# Reading a nanobody interface on a plasmid stabilization protein

The target is a plasmid stabilization protein from Bacteria, and the sequence may be one domain of it.

Target: MNYAFHPEALQEYLDGVSWYAHISPRVAEAFILDAEGAIERILTHPRAWPVLEDDVRRCLLKRFPFAIYYCIEDAAITLYAVMHTSRRPGYWRSRTE

Starting nanobody, the first parent, numbered sequentially along the chain: EVQLVESGGGLVQAGESLRLSCAASGSGLSIFVMGWYRQPPGKQREGVAAILSGGTAMYAESVKGRFAISKANAKNTVYLQMNSLRPEDTAVYYCKVISNLGDYWGQGTQVTVSS

Modelled complex:
């Protein structure tokens, strides 16, 4: 199944990698692996998580306090946010339009 | 210290292609991510494409299927092949490197796509 990032979601992911890299190389590697695992779970079982609103679903990372928000459209997946779980929910709503 | 050398920008017509490159060098450099951001005229900078050290490529939806990111590990170099260019792709493109030595930005390369 194909996927892509909303440009702002890609920026959020890379900002997360940068944040953890400033802590240590090992933490950044663990974050990358955790995020890749989350994306793989989404691609393998795209409907495993419930729809929250407007066809948007959420997959939590296992080790890091981040969530990936995504939609399924025409057998393709768009990642709309890579969000730290302490942030206000819904800031990404305009990205689905 | 880390140095980034960018090349490949320019003026092209819609439908044409360009290839950007960015080479990183530095003593003890270990790269986690190499990628490209762009800043369209009058807009905020946005992510375009990135490639992880393990080879996984990631794309913004606006460029997927048209752009291809690749890397040459032995040279610490990333390439962005930009096909089927549109006027909306006009922007300053910035290479970014996330590494054990910190984050580094390229100087920016103008890409202009005329209709």
């Amino acid at each position: 199944m194909n996927y892509a990032f909303h440009p702002e979601a890609l920026q959020e992911y890379l900002d997360g990698v940068s944040w953890y890299a400033h802590i240590s190389p090992r933490v950044a590697e663990a974050f990358i692996l955790d995020a890749e695992g989350a994306i793989e779970r989404i691609l393998t079982h795209p409907r495993a998580w419930p729809v929250l609103e407007d066809d948007v679903r959420r997959c939590l990372l296992k080790r890091f306090p981040f969530a990936i928000y995504y939609c399924i459209e025409d057998a393709a997946i768009t990642l709309y946010a890579v969000m730290h779980t302490s942030r206000r929910p819904g800031y990404w709503r305009s990205r689905t339009e | 210290e880390v140095q980034l050398v960018e090349s490949g920008g320019g003026l092209v017509q819609a439908g044409e292609s360009l290839r950007l490159s960015c080479a990183a060098s530095g003593s003890g450099l270990s790269i986690f991510v190499m990628g490209w951001y762009r800043q369209p005229p009058g807009k905020q900078r946005e992510g375009v494409a990135a490639i992880l050290s393990g080879g996984t490529a990631m794309y913004a939806e606006s460029v997927k299927g048209r752009f291809a990111i690749s890397k040459a590990n032995a040279k610490n170099t990333v390439y962005l092949q930009m096909n089927s260019l549109r006027p909306e792709d006009t922007a300053v493109y910035y290479c970014k490197v996330i590494s054990n030595l910190g984050d580094y930005w390229g100087q920016g390369t103008q890409v202009t796509v005329s209709s």

Everything said here about structure or binding comes from computational prediction; none of it has been measured.

## D103->E

Suppose D103->E, in CDR3 of the binder, were present. Would this binder become a poorer binder of the target?

Result: Yes, a poorer one is predicted, so the parent is unchanged. In the parent, D103 hydrogen-bonds to the target's S18. E103 keeps that bond and also lies against the target's H22, while binder I98 loses its packing on target L14. Glutamate has the same negative charge but a longer side chain, so the extra length is the likelier problem.

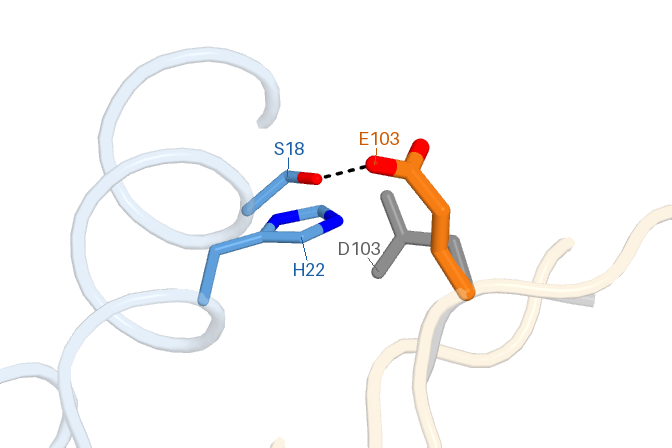
Close-up of D103->E with target residues S18 and H22; the old side chain is gray, the new one orange and the target's residues blue. Dashes in these pictures mark polar contacts in a single prediction; only those that persist from model to model count as bonds in the text.

## L52->F, T56->D, I98->L and S99->Y

I am working through a panel of designs and would really appreciate your view: do L52->F and T56->D in CDR2, together with I98->L and S99->Y in CDR3, make the binder stick better to the target?

Result: No, predicted binding gets worse, and the parent stays. L52 rests on the target's E36, whereas F52 moves onto Y13 and I32. L98 trades contact with target L14 for A21, keeping V17 and S18. Y99 finds no lasting partner. D56 sits close to target E36, and two negative charges there probably repel each other. With four mutations together, though, the blame cannot be assigned to any one.

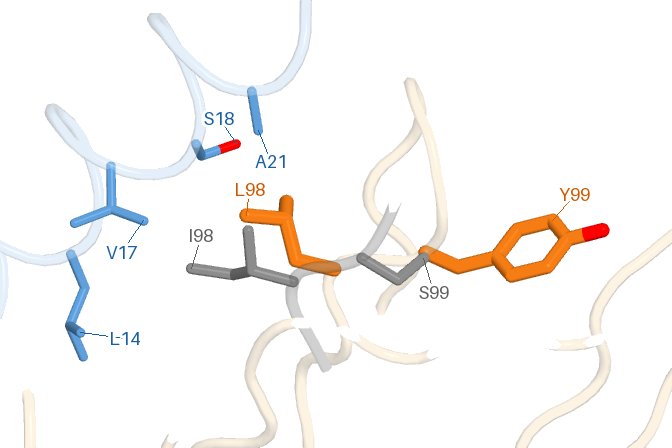
Close-up of I98->L and S99->Y with target residues L14, V17, S18 and A21.

## A50->I

Is the predicted binding of the binder to the target lower or higher after A50->I, in CDR2?

Result: Lower, by a large margin in the predictions, so this candidate is not carried forward. The parent's small A50 lies directly against the target's L14. With isoleucine there, the model no longer settles on a reliable placement, so the new contacts cannot be read. As this is a single mutation, the change can be traced to position 50. A plausible reason is size: isoleucine is much bulkier than alanine at a spot already in contact.

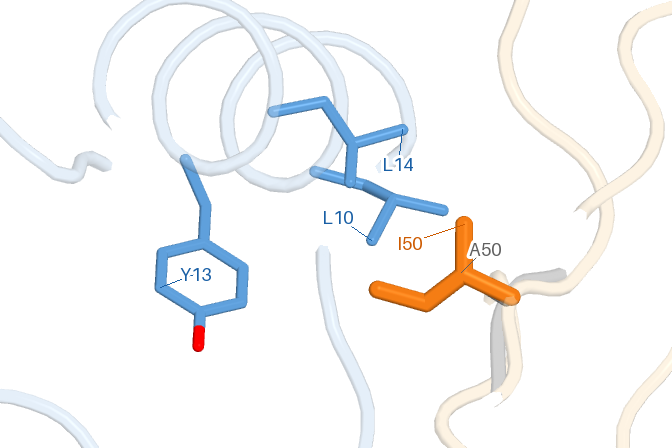
Close-up of A50->I with target residues L10, Y13 and L14.

## F32->Y, T56->V, K96->R and D103->L

Is the combination of F32->Y in CDR1, T56->V in CDR2, and K96->R and D103->L in CDR3 likely to be harmful to binding?

Result: Yes, likely very harmful according to the predictions, and the parent remains. Before the change, binder F32 covers target residues A21, P25, A28 and E29, D103 bonds to S18, and T56 and K96 sit at the edge of reach of the target. Afterward no dependable binding arrangement emerges. Losing the charged, hydrogen-bonding side chain at 103 may contribute, since leucine offers neither feature, but the four mutations are not separated here.

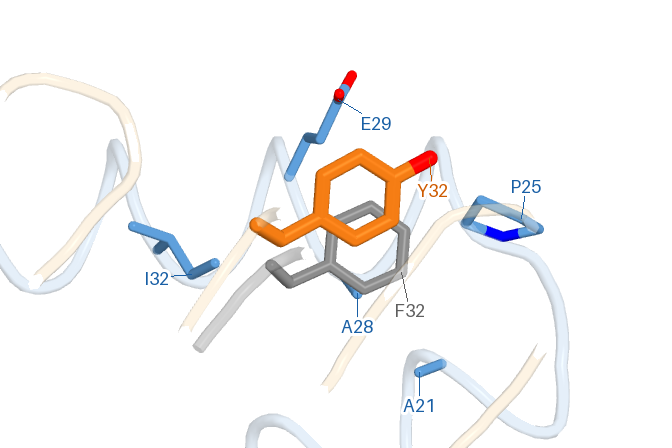
Close-up of F32->Y with target residues A21, P25, A28, E29 and I32.

## L52->V, T56->K, S99->T and N100->F

If we make L52->V and T56->K in CDR2, plus S99->T and N100->F in CDR3, do we lose affinity?

Result: No, the predictions say we gain it, and this candidate becomes the parent. V52 touches target Y13 and E36 only lightly, where L52 had rested on E36. K56 and T99 are also peripheral. F100 now lies against the target's P25, which N100 only grazed, and the unchanged D103 adds a hydrogen bond to H22. Binder K64 gives up its packing on target Y3. The new contact between F100 and P25 joins two nonpolar groups and may help, but the gain belongs to the set, not to any one mutation.

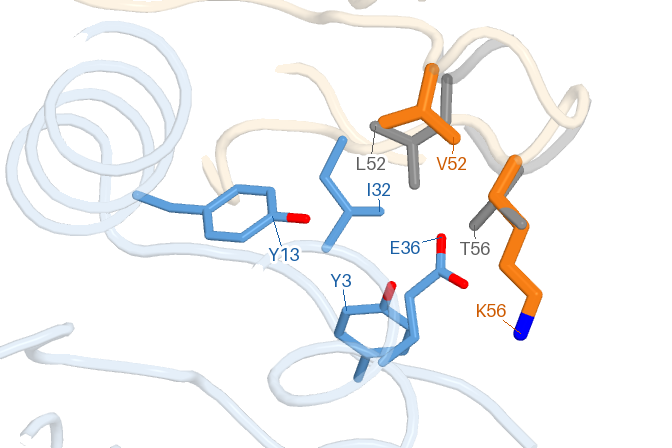
Close-up of L52->V and T56->K with target residues Y3, Y13, I32 and E36.

## K96->R

Is the K96->R variant, changed in CDR3, a stronger binder?

Result: No, it is predicted to bind about as well, and the parent is kept. K96 only skims the target's D15, while R96 forms a salt bridge with it. At the same time, binder D103 loses its hydrogen bond to target H22. One gain and one loss may roughly cancel, the positive charge at 96 being present either way.

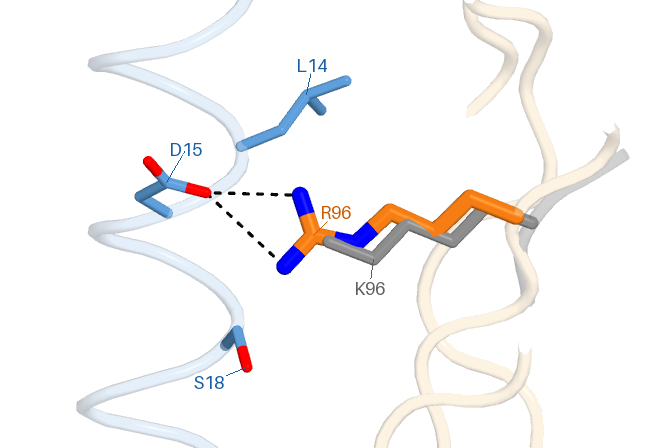
Close-up of K96->R with target residues L14, D15 and S18.

## V33->Y

Suppose V33->Y, in CDR1, were present. Would this binder become a poorer binder of the target?

Result: Yes, a far poorer one in the predictions, so the parent stands. The contacts alone would not suggest this. V33 lies on target L14, and Y33 keeps that contact while adding V17. Binder K64 regains packing on target Y3, and only M58's contact with L10 disappears. Tyrosine is much larger than valine, so crowding is a reasonable guess, though the listed contacts don't show it.

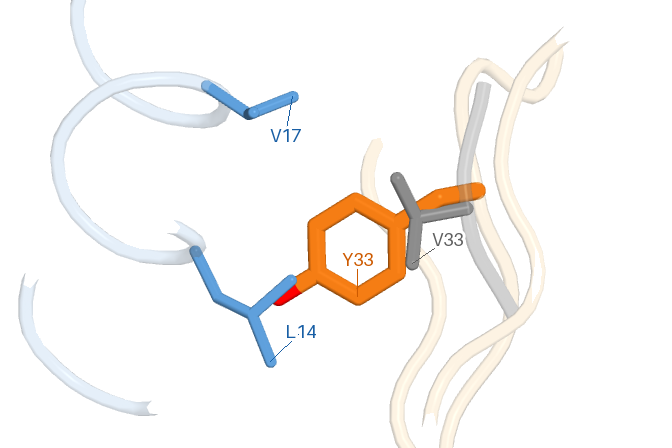
Close-up of V33->Y with target residues L14 and V17.

## K56->T

I am still working through the panel and would value your view: does K56->T, in CDR2, make the binder stick better to the target?

Result: Yes, it improves predicted binding, and the candidate becomes the parent. This restores the threonine of the starting design, now alongside V52, T99 and F100. K56 hovers near the target's E36 without a firm contact, despite its opposite charge; T56 hydrogen-bonds to E36. A short polar side chain seems to suit this spot better than a long, flexible charged one.

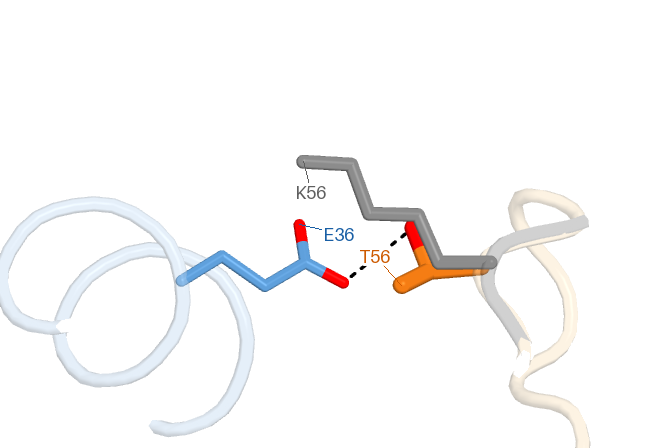
Close-up of K56->T with target residue E36.

## D103->N

Is the predicted binding of the binder to the target lower or higher after D103->N, in CDR3?

Result: Lower, and by a wide margin, so the parent is unchanged. D103 hydrogen-bonds to both S18 and H22 of the target. N103 keeps the S18 bond and loses the one to H22, while binder F32 picks up contact with target E29. Losing the H22 bond cannot be the whole story, because K96->R lost it too at no clear predicted cost. Asparagine is close to aspartate in size but carries no charge, so the missing negative charge is the likelier reason.

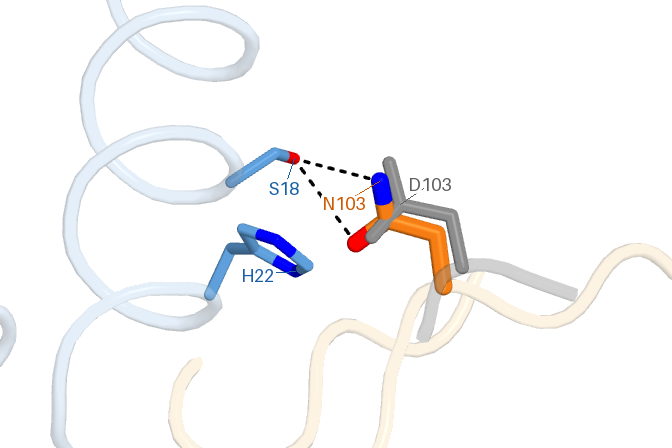
Close-up of D103->N with target residues S18 and H22.

## V52->A

Is V52->A, in CDR2, likely to be harmful to binding?

Result: No, likely neutral by prediction, and the parent is kept. V52 makes only light contact with target I32 and E36, and A52 does the same. Binder M58 loses its packing on target L10, with no clear penalty. Trimming a side chain that was touching so little would be expected to matter little.

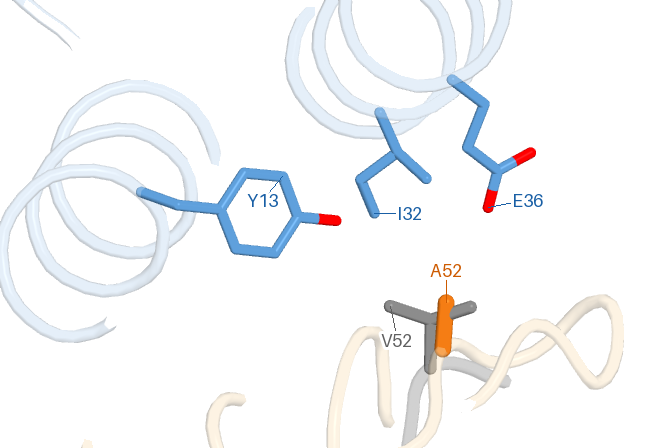
Close-up of V52->A with target residues Y13, I32 and E36.

## F32->M, A57->F, I98->V and T99->I

If we make F32->M in CDR1, A57->F in CDR2, and I98->V and T99->I in CDR3, do we lose affinity?

Result: Yes, predicted affinity falls, and the parent stays. M32 still covers target residues A21, P25 and A28, and F57, like A57, just brushes Y3. I99 gains a hydrogen bond from its backbone to target H22, and binder F100 now reaches H22 as well. Against those gains, V98 keeps S18 but loses L14 and V17. The smaller valine may fill that area less well, although the other three mutations could also be responsible.

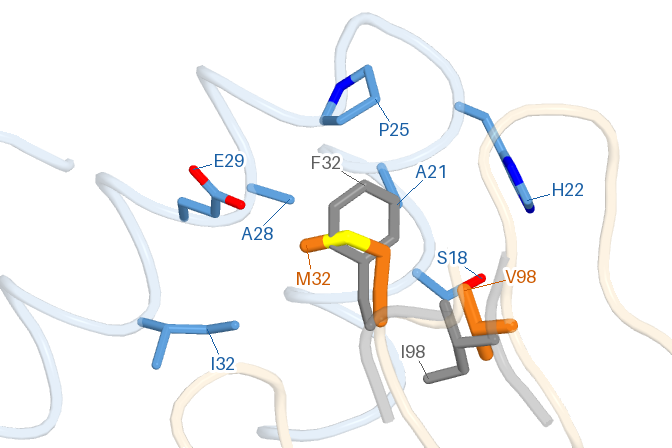
Close-up of F32->M and I98->V with target residues S18, A21, H22, P25, A28, E29 and I32.

## D103->S

Is the D103->S variant, changed in CDR3, a stronger binder?

Result: No, it is predicted to be a much weaker binder, and the parent remains. S103 retains the hydrogen bond to the target's S18 but not the one to H22. Elsewhere, binder V33 and I98 both lose contact with target L14, and F32 exchanges A28 for E29, while K64 gains Y3. As with asparagine, the negative charge is gone, and a bond to S18 does not appear to make up for it.

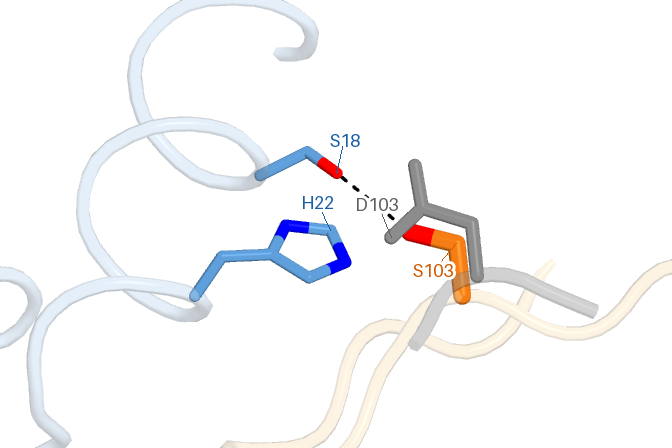
Close-up of D103->S with target residues S18 and H22.

## F32->Y, Y59->H, G102->V and D103->T

Suppose F32->Y in CDR1, Y59->H in CDR2, and G102->V and D103->T in CDR3 were all present. Would this binder become a poorer binder of the target?

Result: Yes, a far poorer one is predicted, so nothing is carried forward. In the parent, F32 covers target A21, P25 and A28, Y59 pairs backbone to backbone with F5, G102 comes just within reach of H22, and D103 bonds to S18 and H22. The mutated version yields no binding arrangement to trust. Threonine at 103 again removes the negative charge, which may matter, but the other three mutations cannot be cleared.

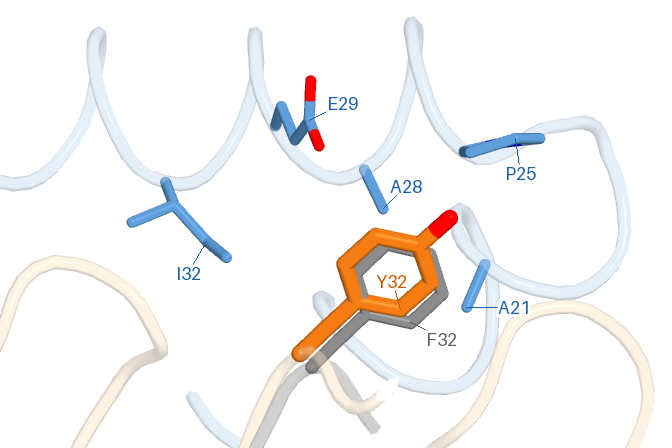
Close-up of F32->Y with target residues A21, P25, A28, E29 and I32.

## F32->I

Another from the panel, and again I would appreciate your view: does F32->I, in CDR1, make the binder stick better to the target?

Result: Yes, predicted binding improves, and this candidate becomes the parent. I32 of the binder holds the same three target residues as F32 did: A21, P25 and A28. Two neighboring contacts vanish, V33 with target L14 and I98 with V17, so a contact tally does not explain the gain. Perhaps a compact, nonpolar side chain simply fits this nonpolar patch better than a large aromatic ring.

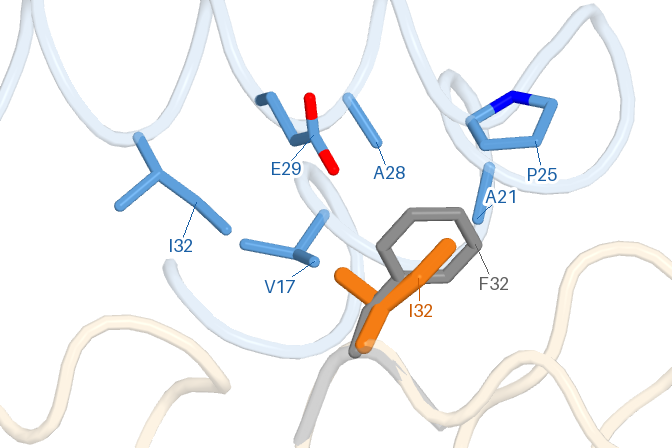
Close-up of F32->I with target residues V17, A21, P25, A28, E29 and I32.

## A57->L

Is the predicted binding of the binder to the target lower or higher after A57->L, in CDR2?

Result: Neither; it is essentially the same, and the parent is kept. Both A57 and L57 do no more than brush the target's Y3. Binder V33 recovers its contact with target L14, while M58 loses L10. A larger nonpolar side chain probably gains little where there is almost no target surface to cover.

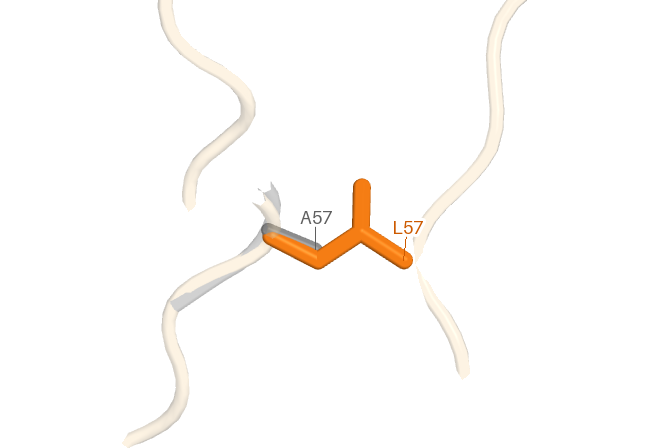
Close-up of A57->L, with no target residue close enough to be drawn.

## F100->N

Is F100->N, in CDR3, likely to be harmful to binding?

Result: No, likely neutral in the predictions, and the parent stays. F100 lies against target P25, and N100 merely grazes it. Binder I98 shifts from L14 to V17 on the target, and D103 loses its bond to H22. The P25 contact looks reasonable, nonpolar against nonpolar, yet giving it up has no clear predicted cost.

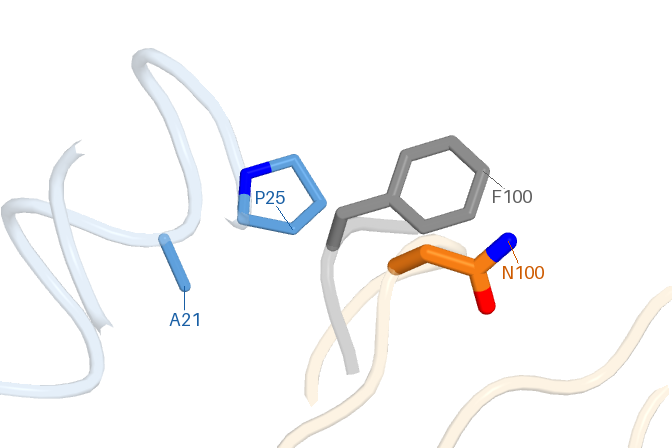
Close-up of F100->N with target residues A21 and P25.

## A50->M, V52->L, I98->V and D103->P

If we make A50->M and V52->L in CDR2, with I98->V and D103->P in CDR3, do we lose affinity?

Result: Yes, predicted affinity falls sharply, and the parent is retained. In that parent, A50 rests on target L14, V52 on I32, and I98 on L14 and S18, while D103 bonds to S18 and H22. With all four changed, the model commits to no credible placement. Proline cannot replace aspartate's charge, and methionine is far bulkier than alanine; either could contribute, but the set does not say which.

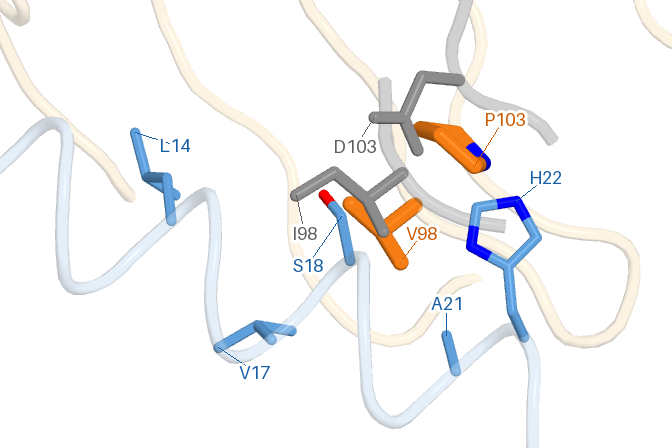
Close-up of I98->V and D103->P with target residues L14, V17, S18, A21 and H22.

## The final design

The last parent is the overall best. It differs from the starting nanobody by F32->I, L52->V, S99->T and N100->F, and is predicted to bind far better, with a confidently modelled interface.

Final nanobody: EVQLVESGGGLVQAGESLRLSCAASGSGLSIIVMGWYRQPPGKQREGVAAIVSGGTAMYAESVKGRFAISKANAKNTVYLQMNSLRPEDTAVYYCKVITFLGDYWGQGTQVTVSS

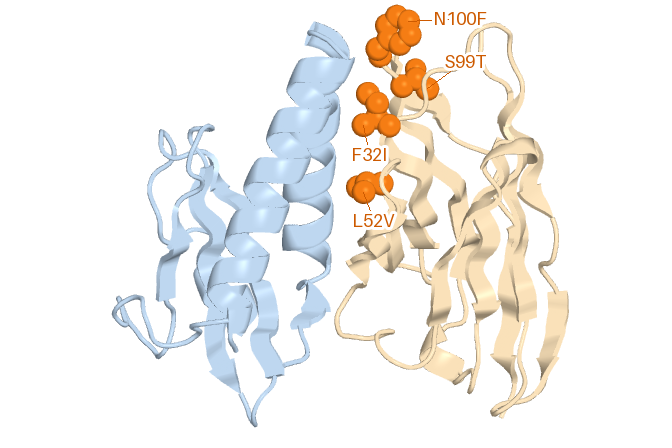
The whole final complex, with the target pale blue, the binder pale orange and the side chains that differ from the start shown as orange spheres.

## What this target wants from a binder

The predictions favor aspartate at binder position 103, facing target S18 and H22. Glutamate is predicted to be worse, and asparagine and serine much worse, even though all three keep the S18 bond. Both the negative charge and the short length therefore seem to count. Leucine, threonine and proline appeared only in poorly ranked combinations, which fits but proves nothing separately.

Position 50 favors a small side chain against target L14: isoleucine alone is predicted to be very costly. Position 33 favors valine over the much larger tyrosine. At position 32, a compact nonpolar side chain is favored over A21, P25 and A28, with isoleucine ahead of phenylalanine; tyrosine and methionine were seen only in losing sets. Isoleucine at 98, near L14 and S18, is worth keeping, though its replacements were never tested alone.

At position 56, threonine is favored over lysine for its hydrogen bond to target E36, and a negative charge there is best avoided. Positions 52, 57, 96 and 100 look more forgiving, since single mutations at each left predicted binding about the same.

The rest of the modelled interface was hardly probed. Binder Y37 lies on target Q11 and L14, M58 on F5, L10 and Y13, and A60 on P7. Y59 and E61 pair with F5 through their backbones, and K64 bonds to the backbone of Y3. Keeping these is the cautious choice. Overall, the predictions favor small or compact nonpolar side chains over the target's helices, one well-placed negative charge near S18 and H22, and no added bulk at positions 33 and 50.